Target, a carboxymuconolactone decarboxylase-like domain-containing protein from Bacteroidota: MARLKALNPEEATGKTKELFDVVNSKMGMVPNMMRTMGNSPAALNAYLGFNAALNSASIGGRLGELIALTVAGENGCNYCNSAHSYIGDKIGLDAAAIEQARSGTSADPKINAALVFVKAILNSRGHVSDTAFEDIKAAGYNDTQIVEIVAKVSLSIYTNYLNIVAGTDIDFPKLTPIQKN

Starting binder, a 126-residue nanobody: EVQLVESGGGVVQPGGSLRLSCAASGFTFDRYNMHWVRQAPGKGPEWVSSIKALFDSTLYADSVKGRFTISRDNSKNTLYLQMNSLRPEDTALYYCARTDLLAGFGSSDLDLIDYSSQGTLVTVSS

The site comprised helical stretches of the target around Lys26, Asn55, Gly61 and Tyr86 to Ile91, together with loop residues including Gly28, Met29 and Phe172. Numbering ran sequentially along each chain, without an antibody scheme. All structures and binding outcomes were computed, and none came from an assay.

The starting binder was the first parent sequence, and with Leu102Tyr + Ser107Tyr its predicted binding went down. Leu102 had rested against target Gly61 and Ile91, its backbone hydrogen-bonded to target Asn55, while Ser107 had no steady contact. The design could not be placed reliably. Tyrosine may have been too bulky at 102, but the mutations were not separated.

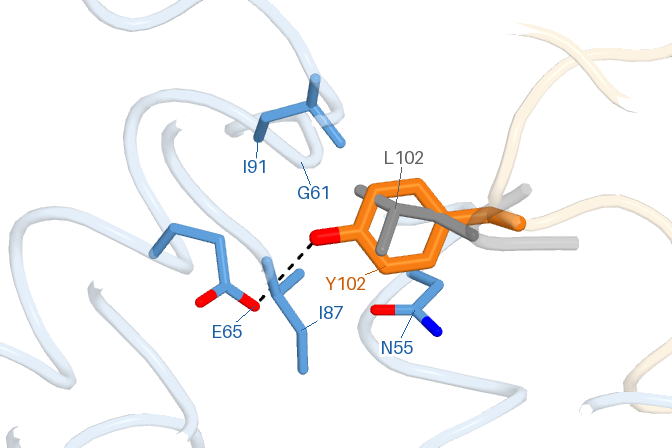
Leu102Tyr is shown with the old side chain gray, the new one orange, and target Asn55, Gly61, Glu65, Ile87 and Ile91 blue. Throughout, dashed lines are the polar contacts of just the one model drawn; the text goes by what most predictions agree on, which may be fewer bonds.

Leu102Ile + Asp109Arg probably impaired binding, by a large predicted margin. No dependable pose emerged. Isoleucine branches closer to the backbone than leucine and may have fitted poorly against target Gly61 and Ile91. Asp109 had only grazed target Ser25, but arginine there could have been repelled by target Lys26.

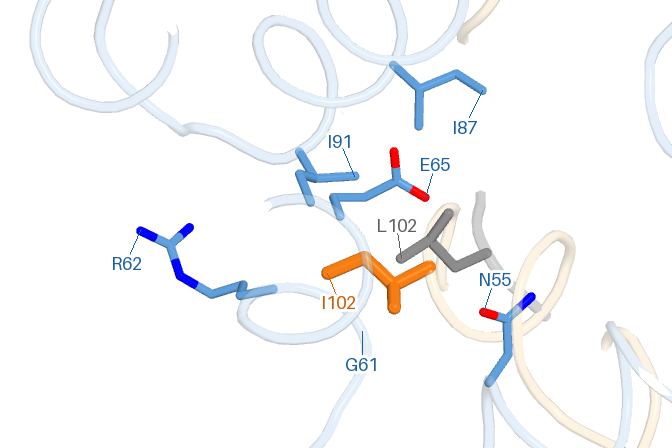
Leu102Ile is laid onto the parent's pose near target Asn55, Gly61 and Ile91.

Once Lys52Tyr + Gly106Lys was made, the modelled interaction was undermined. Lys52 had hydrogen-bonded to the backbone of target Ser25 and lain along target Lys26 and Met27, whereas Gly106 just brushed target Val22. The new pose was uncertain. Either replacing a flexible donor with a ring or enlarging the glycine could have been responsible.

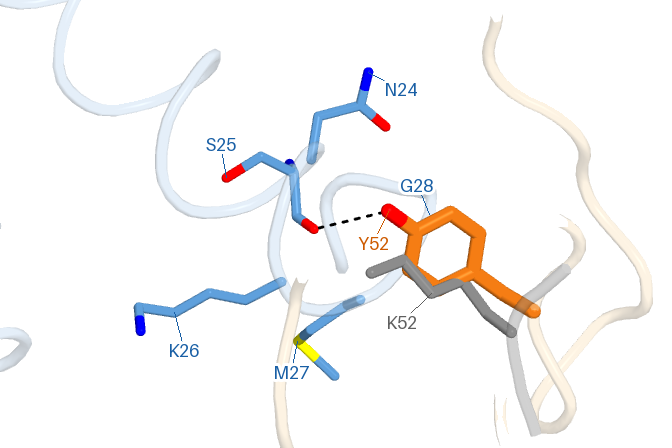
Lys52Tyr is shown beside target Asn24 through Gly28.

With Ala53Asp + Ser57Tyr, predicted binding went down sharply. Ala53 had lightly touched target Tyr86 and Lys90, and Ser57 had sat against target Gly28, hydrogen-bonding to its backbone. Such a close approach may have left no room for tyrosine, though without a reliable pose the aspartate could not be excluded as the cause.

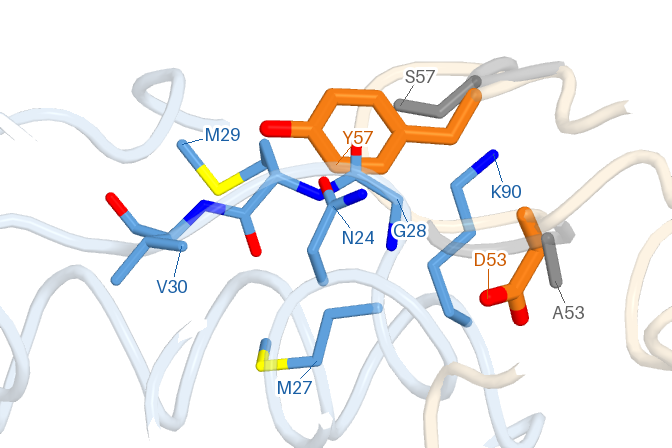
Ala53Asp and Ser57Tyr are laid onto the parent's pose near target Gly28, Met29 and Lys90.

Phe55Leu was predicted to impair binding severely. The binder's ring had nestled among target Met29, Tyr86, Phe172 and Pro173, with a backbone hydrogen bond to Tyr86, and the leucine design found no convincing placement. This single mutation suggested that hydrophobicity alone was insufficient and that the patch favored a broad aromatic surface.

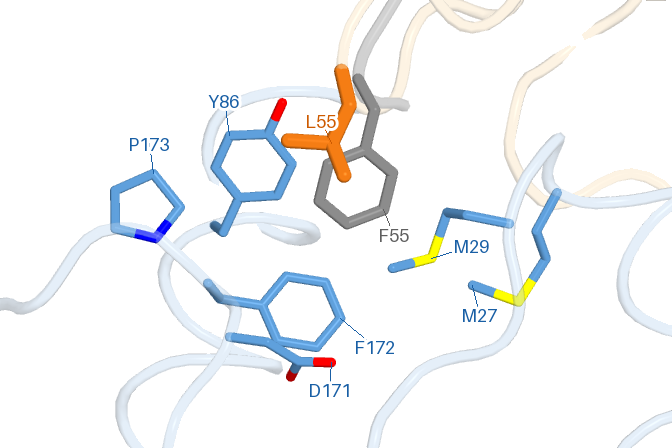
Phe55Leu is shown among target Met29, Tyr86, Phe172 and Pro173.

Once Ser57Ala + Leu101Val was made, the computed interaction was strengthened, and this design became the parent sequence. Ala57 still lay against target Gly28 without serine's hydrogen bond, so that bond appeared dispensable. Val101 kept leucine's contact with target Ile91 but not with Lys90. These contacts did not explain the gain, and neither mutation was tested alone.

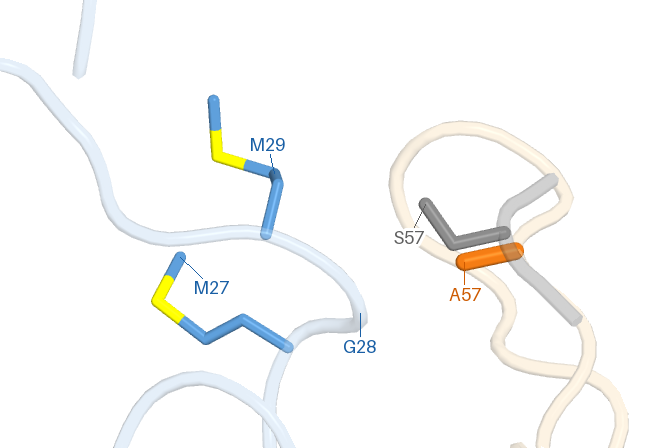
Ser57Ala is shown beside target Met27, Gly28 and Met29.

When Phe55Leu was repeated on the new parent sequence, predicted binding again fell steeply. Phenylalanine had still engaged target Met29, Tyr86 and Phe172, and leucine again gave no trustworthy pose. The apparent need for a ring held in both backgrounds.

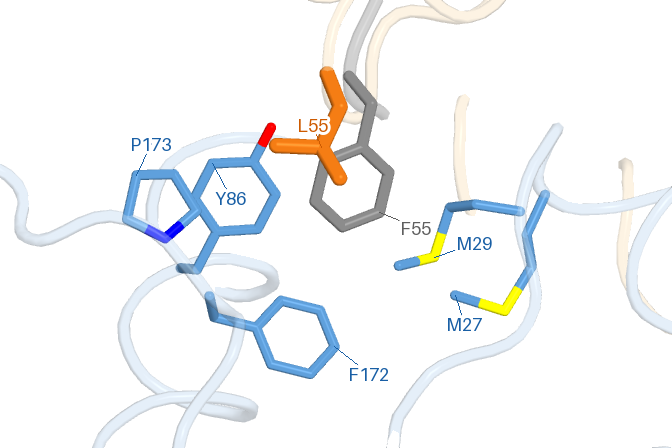
Phe55Leu is shown with target Met27, Met29, Tyr86 and Phe172.

Ala57Gly + Leu112Asp probably impaired binding, according to the prediction. Without the methyl group, position 57 only skimmed target Gly28. Leu112 had grazed target Lys26, but aspartate made no steady contact despite its complementary charge. Elsewhere, binder Phe105 lost target Val22 and Val23, while Val101 gained target Lys90. Looser packing was a plausible cause.

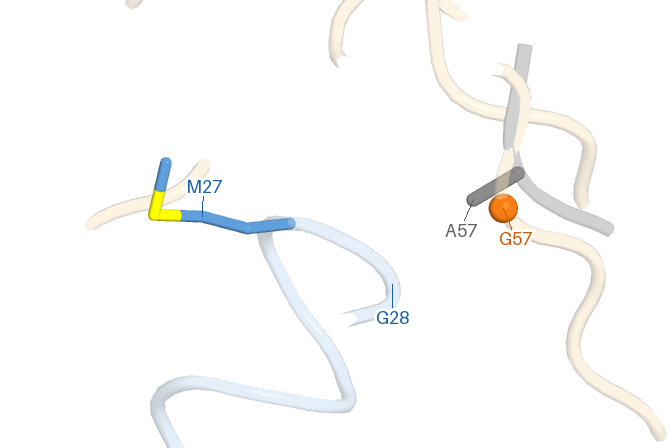
Ala57Gly is shown next to target Met27 and Gly28.

Once Leu102Asp + Gly106Ala was made, the modelled interaction was weakened. Gly106 had no steady partner, and the design's pose was unresolved. Putting a carboxylate where leucine had covered target Gly61 and Ile91 may have carried a desolvation cost, although alanine could also have restricted the binder's loop.

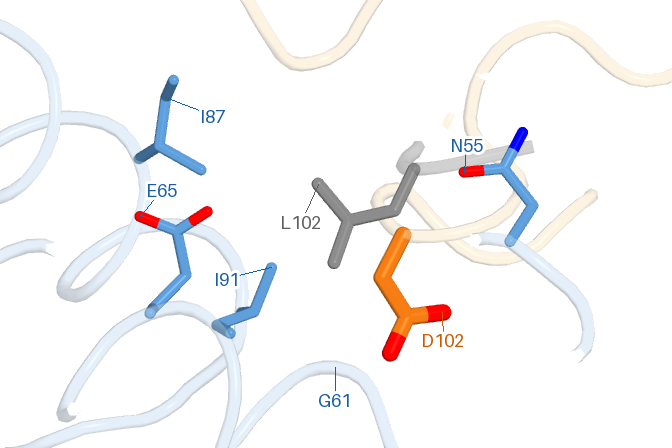
Leu102Asp is shown near target Asn55, Gly61, Glu65 and Ile91.

With Arg31Leu + Asp109Arg, predicted binding dropped a long way. Arg31 had lain against target Lys90 and Gly92, and in this parent sequence Asp109 formed a salt bridge with target Lys26. No reliable complex was obtained. Charge reversal at 109 was a likely contributor, leaving the effect of Arg31Leu unknown.

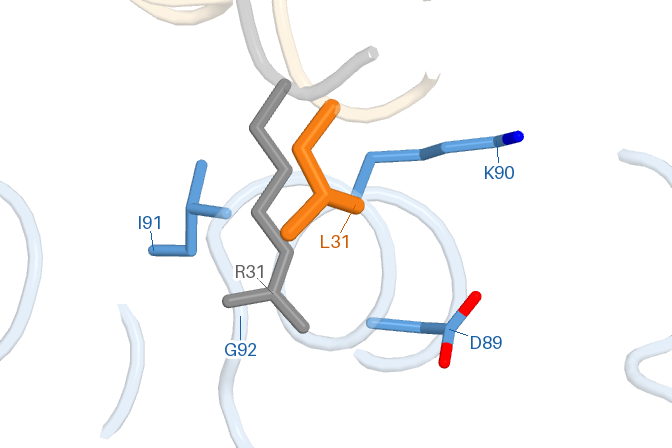
Arg31Leu is shown beside target Asp89 through Gly92.

Phe55Trp probably made little difference to modelled binding, and it was not carried forward. Tryptophan kept the contacts with target Met29, Tyr86 and Phe172, including the backbone hydrogen bond, and also reached target Met27. Its tolerance supported an aromatic preference, with no evident reward for extra size.

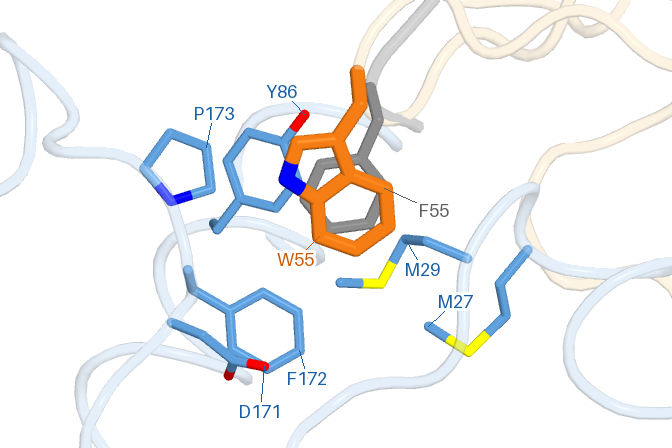
Phe55Trp is shown among target Met27, Met29, Tyr86 and Phe172.

Once Asp109Ile was made, the predicted interaction was badly undermined. Isoleucine could not replace aspartate's salt bridge to target Lys26, and the binder's placement became uncertain. Since even a neutral replacement was costly, loss of the aspartate itself may have mattered in the arginine designs too.

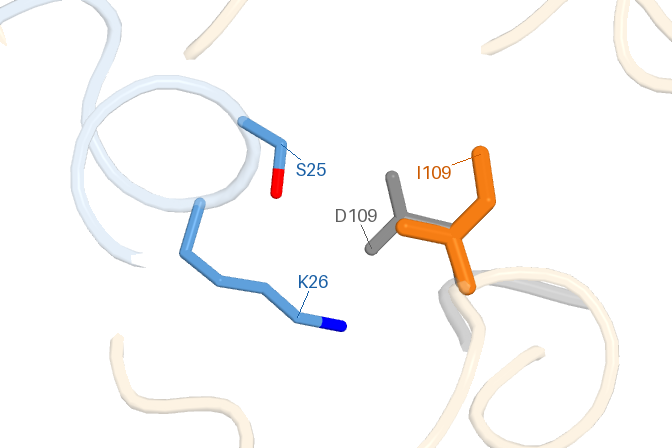
Asp109Ile is laid onto the parent's pose beside target Ser25 and Lys26.

With Ala103Pro, predicted binding went up, and the mutation entered the parent sequence. Alanine had no steady contact, whereas proline met target Met27 and hydrogen-bonded through its backbone to target Asn55, a bond that binder Leu102 gave up. Binder Val101 and Phe105 gained contacts with target Lys90 and Asn51, respectively. Proline restricts backbone rotation and may have held the loop in a suitable shape.

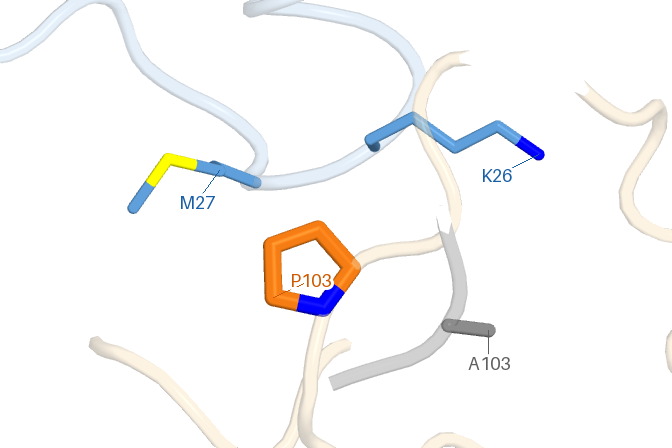
Ala103Pro is shown with target Lys26 and Met27.

Lys52Ser + Ser108Gln was predicted to impair binding greatly. Lys52 had lain against target Lys26 and hydrogen-bonded to the target backbone at Ser25 and Lys26, while Ser108 scarcely touched Lys26. The design had no dependable pose. Serine was probably too short to supply those bonds, though the glutamine may have contributed.

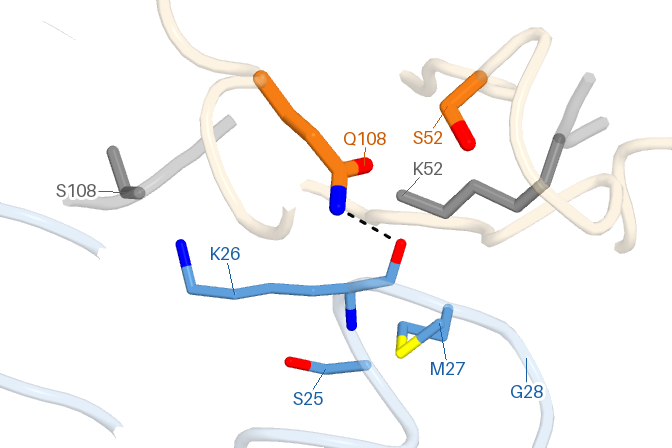
Lys52Ser and Ser108Gln are shown near target Ser25 through Gly28.

Once Asp100Asn was made, the computed interaction was preserved at about the level of the parent sequence, which stayed unchanged. Neither residue contacted the target steadily, so this charge, unlike that at binder position 109, seemed to matter little.

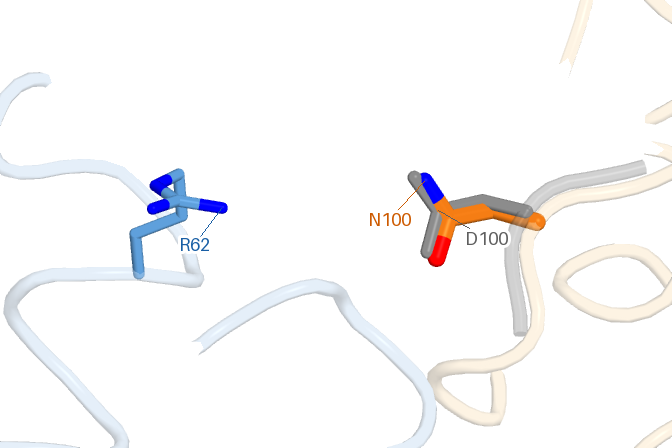
Asp100Asn is shown with target Arg62.

With Phe29Ile + Leu112Glu, predicted binding went up, and both mutations were kept. Glu112 formed a salt bridge with target Lys26, which leucine had merely brushed. Glutamate's extra methylene may have provided reach that the earlier aspartate lacked. Binder Leu54 gained target Ile87, Pro103 moved from target Met27 to Lys26, Phe105 exchanged target Val22 for Ala52, and Val101 lost target Lys90. Binder position 29 had no steady contact before or after, but an indirect contribution remained possible.

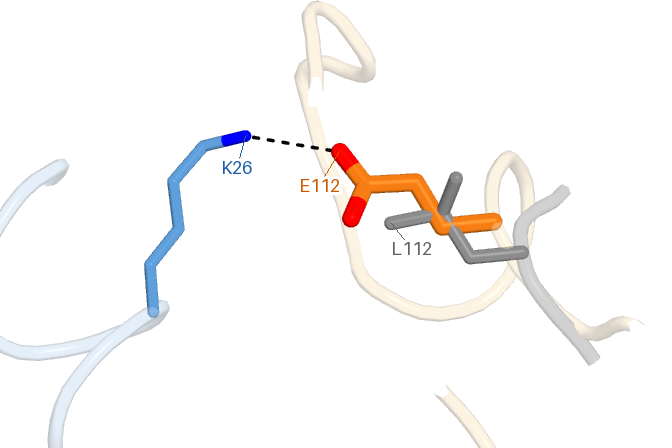
Leu112Glu is shown beside target Lys26.

The best design carried Phe29Ile + Ser57Ala + Leu101Val + Ala103Pro + Leu112Glu. Its predicted binding was far better than that of the starting binder, and its interface was modelled with confidence.

Final sequence: EVQLVESGGGVVQPGGSLRLSCAASGFTIDRYNMHWVRQAPGKGPEWVSSIKALFDATLYADSVKGRFTISRDNSKNTLYLQMNSLRPEDTALYYCARTDVLPGFGSSDLDEIDYSSQGTLVTVSS

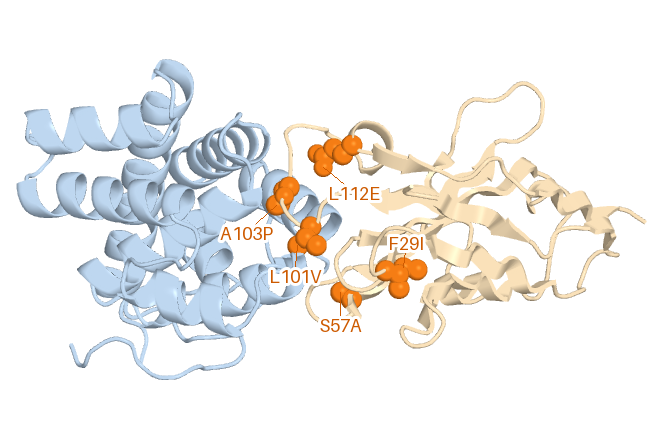
The whole final complex is shown with the target pale blue, the binder pale orange, and side chains that differ from the start as orange spheres.

The predictions favored a binder that surrounded target Lys26. Binder Lys52 hydrogen-bonded to the target backbone there, the backbones of binder Gly104 and Gly106 added hydrogen bonds, and Glu112 supplied a long acidic partner. Aspartate was also favored at binder position 109, although its salt bridge was not among the final contacts.

Elsewhere, the predictions favored an aromatic ring at binder position 55 against target Met29, Tyr86 and Phe172, and a small side chain such as alanine at 57 against target Gly28. Valine at 101 and leucine at 102 covered target Ile91, followed by proline at 103 beside target Asn55. The clearest things to avoid were leucine at 55 and loss of the acid at 109. Replacing binder Lys52 or Leu102, or putting tyrosine or glycine at 57, was also disfavored, though that evidence came only from paired mutations.